# Side-chain replacements in a minibinder against the USP19 CS domain

The target is the CS domain of human ubiquitin carboxyl-terminal hydrolase 19 (USP19), a deubiquitinating enzyme.

Target sequence: LAFVKNDSYEKGPDSVVVHVYVKEICRDTSRVLFREQDFTLIFQTRDGNFLRLHPGCGPHTTFRWQVKLRNLIEPEQCTFCFTASRIDICLRKRQSQRWGGLE

Starting sequence of the 64-residue minibinder: SRSVRARPTEDGRLILRVRDDRRVVRLEGMRQGSGWFFPWNGDDELAEELIELFEELWDRFVRQ

A model of the two together, with the target as the first chain:
């Protein structure tokens, strides 16, 4: 069961791109925290379809999704950006090698 | 005076009831992939502690 729809791919030997499909992200209050081998997406959303799946939650609820990664990253070189329909996360691998999967 | 009770649900959630002196706080974590999805409006340090607690309790309930 997936509460946050997502996919990912390796962008060359040095990066992994993660797409997280959440609409209407509140850019002022949402962010991604990176550590040596995980990231945590922290977000608020106004998407009514998403919120109806979580009784008791609303537009000011902060949701967190922590992902343990298959390999190490360089936290200070990772980035994220928000669009109208998704979050794009770019992970910088510590070692230039193929992961074969995100987690 | 602080206690934590936890139960898993059929759809993969872990429901926590944290009791201290005068109240019971209900918290919910959802296992997804290698990690956890959960609503939490508190600070980031306590969120990290919640993740560790979710993981510990998940090991006890699911591995049995």

The site centres on a target strand that runs from T62 to K68. Along it, the polar side chains of T62, R64, Q66 and K68 are interspersed with nonpolar ones, including F63 and W65, which form a largely aromatic patch with target F3, V4 and H54. In the starting design, the binder's fourth strand pairs with this strand through backbone hydrogen bonds, while its third strand lies against target F3 and its helix faces the polar side chains.

All structures and outcomes described here are computed predictions, and none has been checked by experiment. Each variant is built on, and compared with, the best design up to that point, called the current lead.

## Variant 1: F38I

The binder is modified through F38I, and its predicted affinity for the target rises. On the fourth strand, F38 forms a backbone hydrogen bond with target R64 and rests against that residue. Isoleucine keeps only the hydrogen bond, while binder W36 now lies against target R64 and Q66. Beta-branched residues favor strands, so isoleucine may steady the pairing while leaving room for the tryptophan. This variant becomes the current lead.

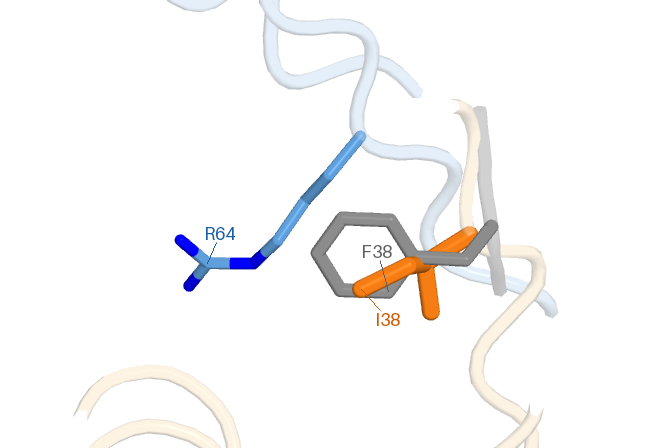
F38I beside target R64, with the old side chain in gray, the new one in orange and the target in blue. Throughout, dashed lines are the polar contacts of just the one model drawn; the text goes by what most predictions agree on, which may be fewer bonds.

## Variant 2: F37V

Predicted binding to the target after F37V is reduced. From the fourth strand, F37 reaches target F3, V4, H54 and F63, whereas valine meets only V4 and W65. Binder R13 picks up contacts with target F3, L53 and H54, but these apparently do not compensate. Although valine suits a strand, it is probably too small to fill this aromatic patch. The current lead keeps F37.

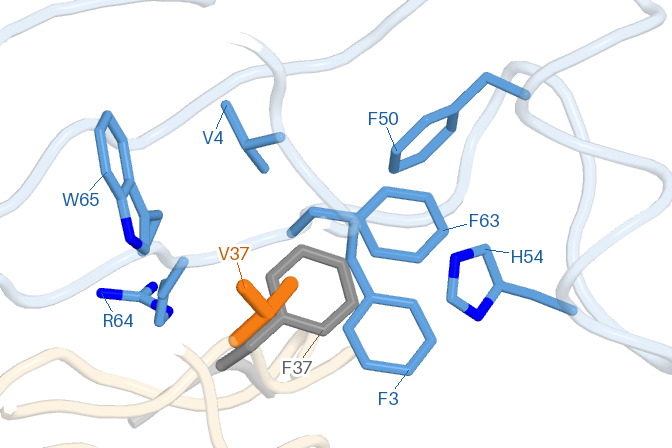
F37V among target F3, V4, F50, H54, F63 and W65.

## Variant 3: W40T

Should the binder carry W40T, its affinity is predicted to fall sharply. Both residues pair the fourth strand with the backbone of target T62, and threonine adds a hydrogen bond to target R64. That arginine also gains a salt bridge with binder D44 but loses its packing with binder W36. These exchanges do not readily explain so large a drop. One possibility is that the position needs a broad ring to cover the target strand. The replacement is not kept.

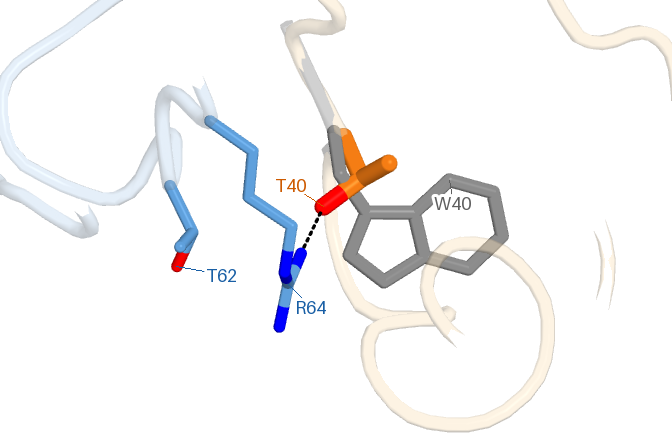
W40T beside target T62 and R64.

## Variant 4: Q32I, W36D, F37W and W40N

With Q32I, W36D, F37W and W40N, the binder is expected to bind far less tightly. In the current lead, third-strand Q32 touches target A2, F3, V4 and W65, while W36, F37 and W40 provide much of the fourth strand's pairing and packing. The variant cannot be placed reliably on the target, so its contacts are unknown. Exchanging two tryptophans for small polar residues that favor strands poorly may undermine the pairing, but no single replacement can be blamed. All four are discarded.

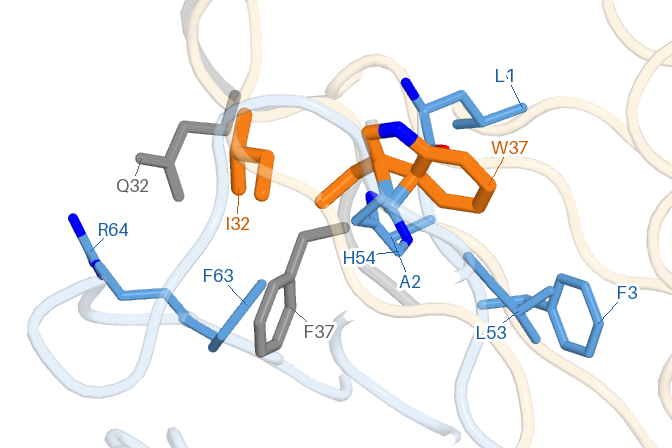
F37W and Q32I near target F3, L53, H54 and F63, with the old binder laid onto the new pose.

## Variant 5: D21R

When D21R is applied, modelled binding strengthens slightly. Position 21 lies in a binder loop, and neither aspartate nor arginine makes a lasting contact with the target. The replacement reverses a charge, but the contacts offer no explanation for the small gain. D21R joins F38I in the current lead.

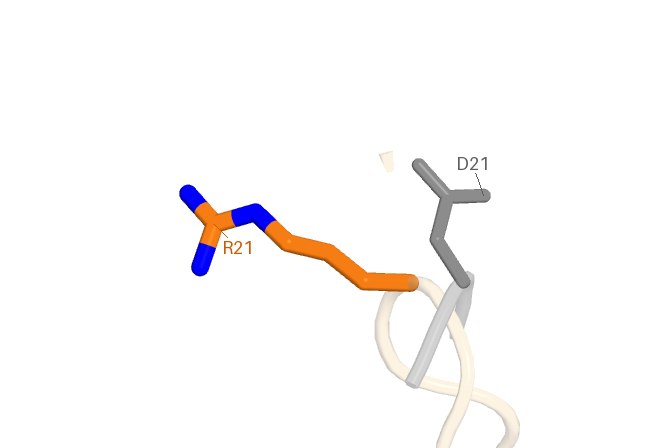
D21R, with the old binder laid onto the new pose and no target residue close enough to draw.

## Variant 6: P39A

Following P39A, the binder is predicted to bind slightly more strongly. Proline and alanine both sit against target F63 from the middle of the fourth strand. Elsewhere, binder R13, E28 and M30 gain contact with target L1, while binder Q32 and W36 give up some of their contacts. Proline lacks a backbone NH and restricts strand geometry, so alanine may allow a more regular strand while remaining small. P39A is carried forward.

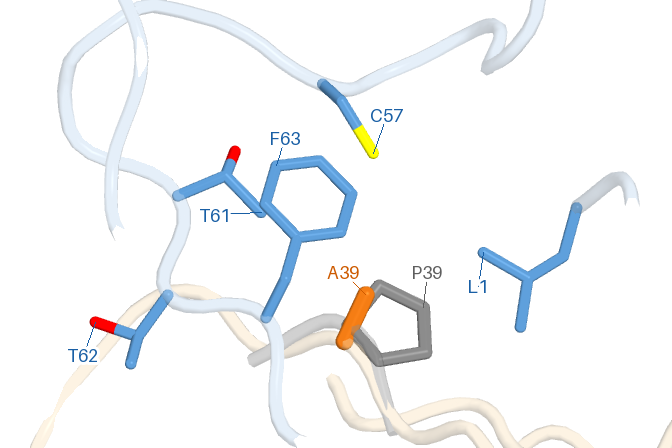
P39A with target L1, C57, T61, T62 and F63.

## Variant 7: R13F, R31Y, W36F and N41F

The binder is modified through R13F, R31Y, W36F and N41F, and its computed affinity falls steeply. Beforehand, second-strand R13 touches target L1, and third-strand R31 sits near the similarly charged target K68. On the fourth strand, W36 pairs with target Q66, and N41 hydrogen-bonds to target H60 and T61. No dependable arrangement of the complex emerges afterwards. Phenylalanine cannot reproduce asparagine's side-chain hydrogen bonds, which may contribute, although the four effects cannot be separated. The current lead is unchanged.

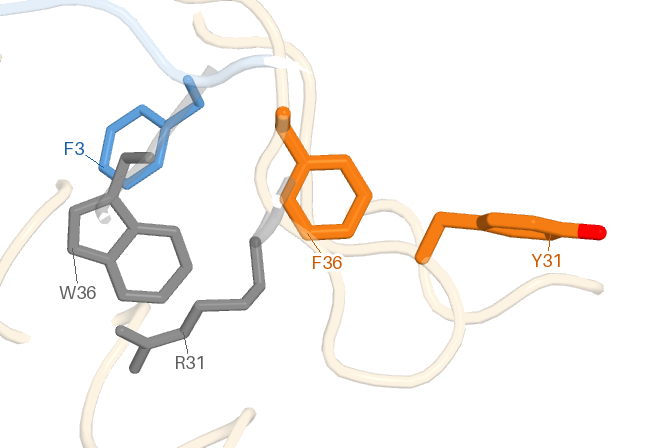
W36F and R31Y with target F3, the old binder being laid onto the new pose.

## Variant 8: R17N, E28I, Q32I and E55K

Predicted binding after R17N, E28I, Q32I and E55K is slightly improved. Position 17, on the second strand, has no persistent target contact in either form. On the third strand, I28 loses the contact E28 made with target L1, and I32 stays against target F3 but gives up glutamine's contact with W65 and hydrogen bond to the V4 backbone.

In the helix, E55 only grazes target K68, whereas K55 hydrogen-bonds to target Q66 at the price of approaching the positive R64. The new bond or the more hydrophobic partner for F3 may help, but neither is tested alone. All four replacements enter the current lead.

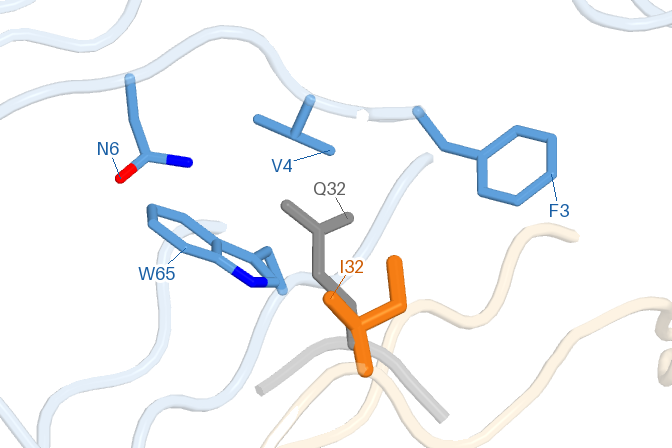
Q32I with target F3, V4, N6 and W65.

## Variant 9: W36Q

Should the binder carry W36Q, its affinity is expected to fall slightly. Glutamine preserves the fourth strand's backbone pairing with target Q66 and adds hydrogen bonds to R64 and Q66. Nearby, binder S34 loses its hydrogen bonds to target K68 and E103. The new polar contacts may bring little because they compete with water, and tryptophan may support the strand better. W36 is retained.

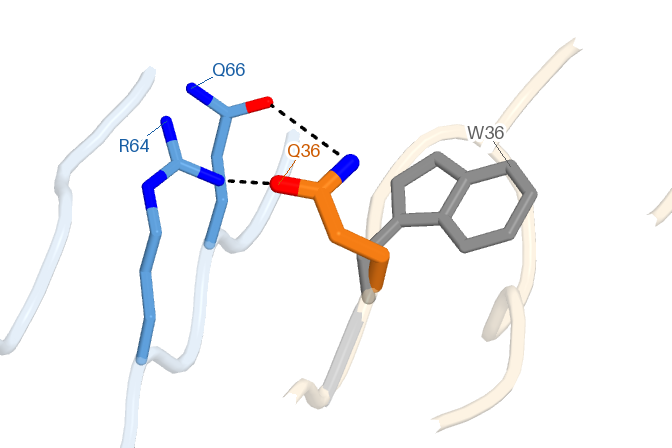
W36Q beside target R64 and Q66.

## Variant 10: W40Y

With W40Y, the binder is expected to bind about as tightly. Tyrosine reproduces what tryptophan does in the current lead, pairing with the backbone of target T62 and lying across T62 and R64. Set beside the threonine result, this suggests that the position needs an aromatic ring, which can cover the arginine's long side chain, and that either ring serves. Binder S34 again loses its hydrogen bonds, here without evident cost. The current lead keeps W40.

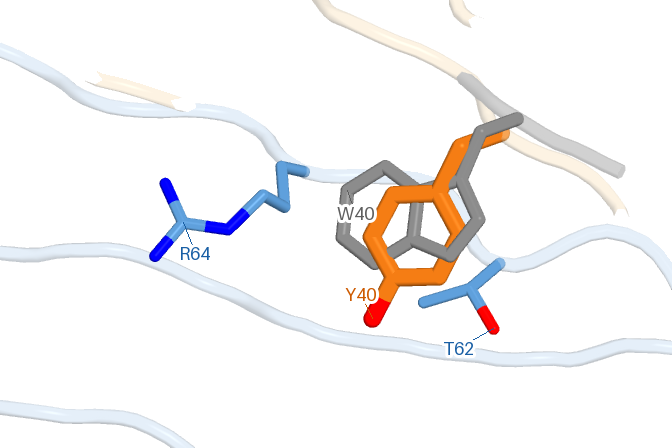
W40Y beside target T62 and R64.

## Variant 11: R13V

When R13V is applied, predicted binding persists essentially unchanged. On the second strand, arginine leans on target F3, while valine touches target L1 instead. Binder I28 and F37 also meet L1, and F37 loses contact with target H54. These shifts appear to balance, implying that the arginine's charge matters little here. The replacement is not adopted.

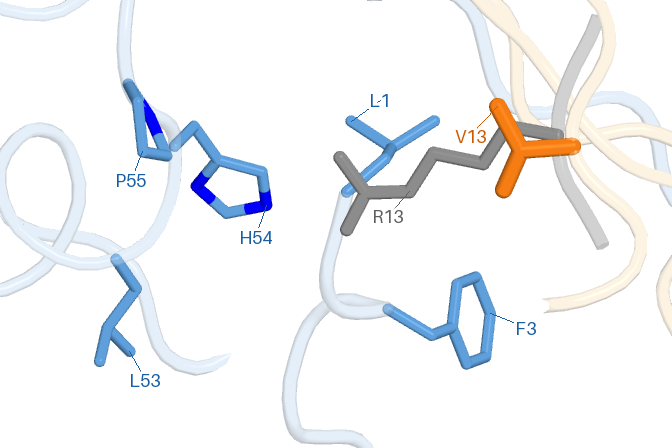
R13V with target L1, F3, L53, H54 and P55.

## Variant 12: F61L

Following F61L, the binder is modelled to bind about as strongly as before. This helix position has no consistent target contact with either side chain. Binder D11 and D44 gain contacts with target L1 and T62, respectively, without apparent benefit. Leucine probably preserves enough hydrophobic character for the binder's own fold. F61 stays in the current lead.

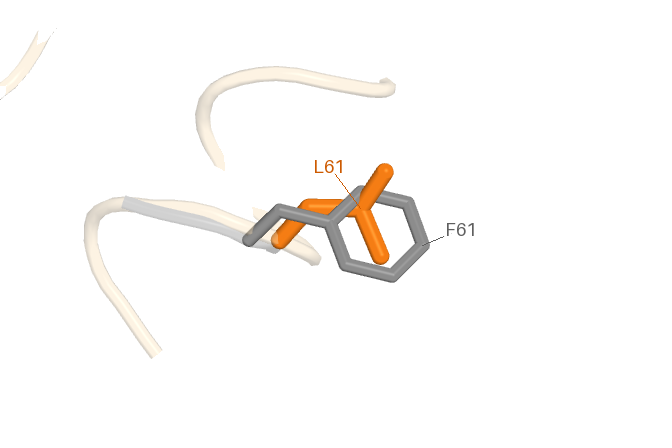
F61L, with no target residue near enough to be shown.

## Variant 13: S34A

The binder is modified through S34A, and its predicted affinity holds roughly steady. In the loop before the fourth strand, S34 hydrogen-bonds to target E103 and the backbone of K68. Alanine still rests against K68 but forms none of these bonds. They therefore seem to contribute little, and their loss is unlikely to explain the W36Q result by itself. The current lead retains S34.

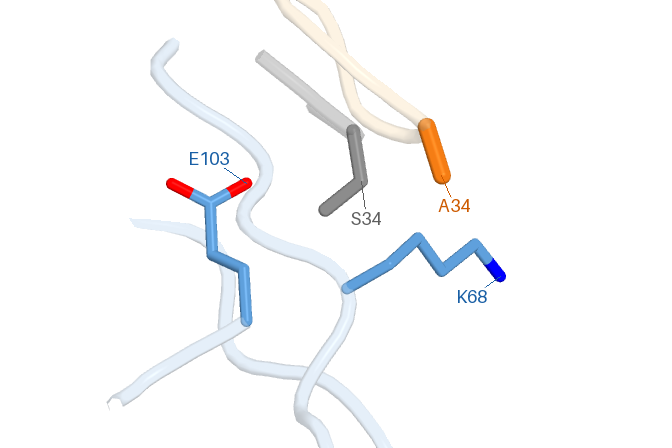
S34A beside target K68 and E103.

## Variant 14: I32F

Computed binding after I32F is about the same. From the third strand, isoleucine touches only target F3, whereas phenylalanine spreads over A2, F3, V4 and W65. The broader footprint brings no clear gain, which suggests that extra bulk adds little once F3 is covered. I32 is kept.

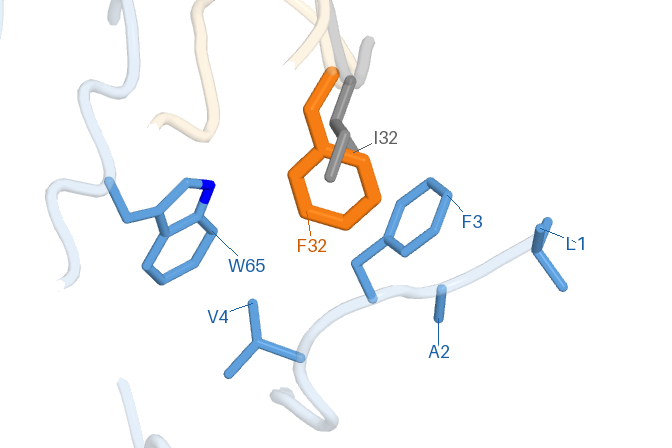
I32F with target L1, A2, F3, V4 and W65.

## The final design: R17N, D21R, E28I, Q32I, F38I, P39A and E55K

The best design overall is variant 8, which also inherits F38I, D21R and P39A. It is predicted to bind far better than the starting design, and its interface is modelled with confidence.

Final sequence: SRSVRARPTEDGRLILNVRDRRRVVRLIGMRIGSGWFIAWNGDDELAEELIELFKELWDRFVRQ

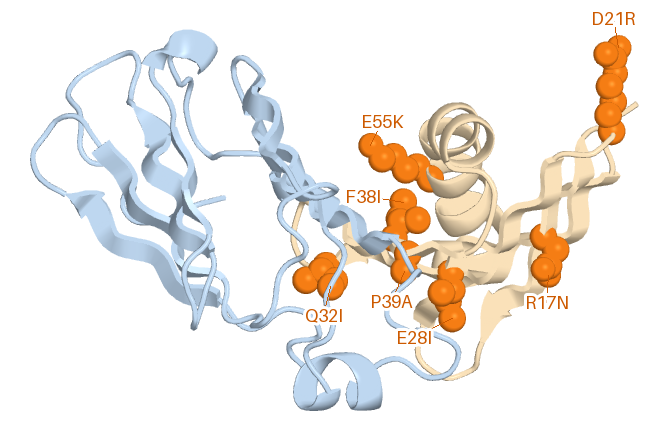
The whole final complex, with the target in pale blue, the binder in pale orange and the side chains that differ from the start as orange spheres.

## What this target wants from a binder

The predictions favor a binder strand whose positions 36, 38 and 40 pair with the backbone of target Q66, R64 and T62. Along it, they prefer phenylalanine at 37 for the aromatic patch, isoleucine over phenylalanine at 38, and tryptophan or tyrosine at 40 to cover T62 and R64. Tryptophan over glutamine at 36 and alanine over proline at 39 are milder preferences.

Around this core, binder M30 and I32 cover target F3, N41 hydrogen-bonds to target G56 and T61, and K55 reaches target Q66, although their separate contributions are unresolved. Binder positions 13, 32, 34 and 61 tolerate the single replacements tried.

The predictions argue against shrinking the rings at 37 or 40, and against the two combinations that alter the pairing strand together with nearby strands. Added hydrogen bonds or a wider footprint do not by themselves improve predicted binding.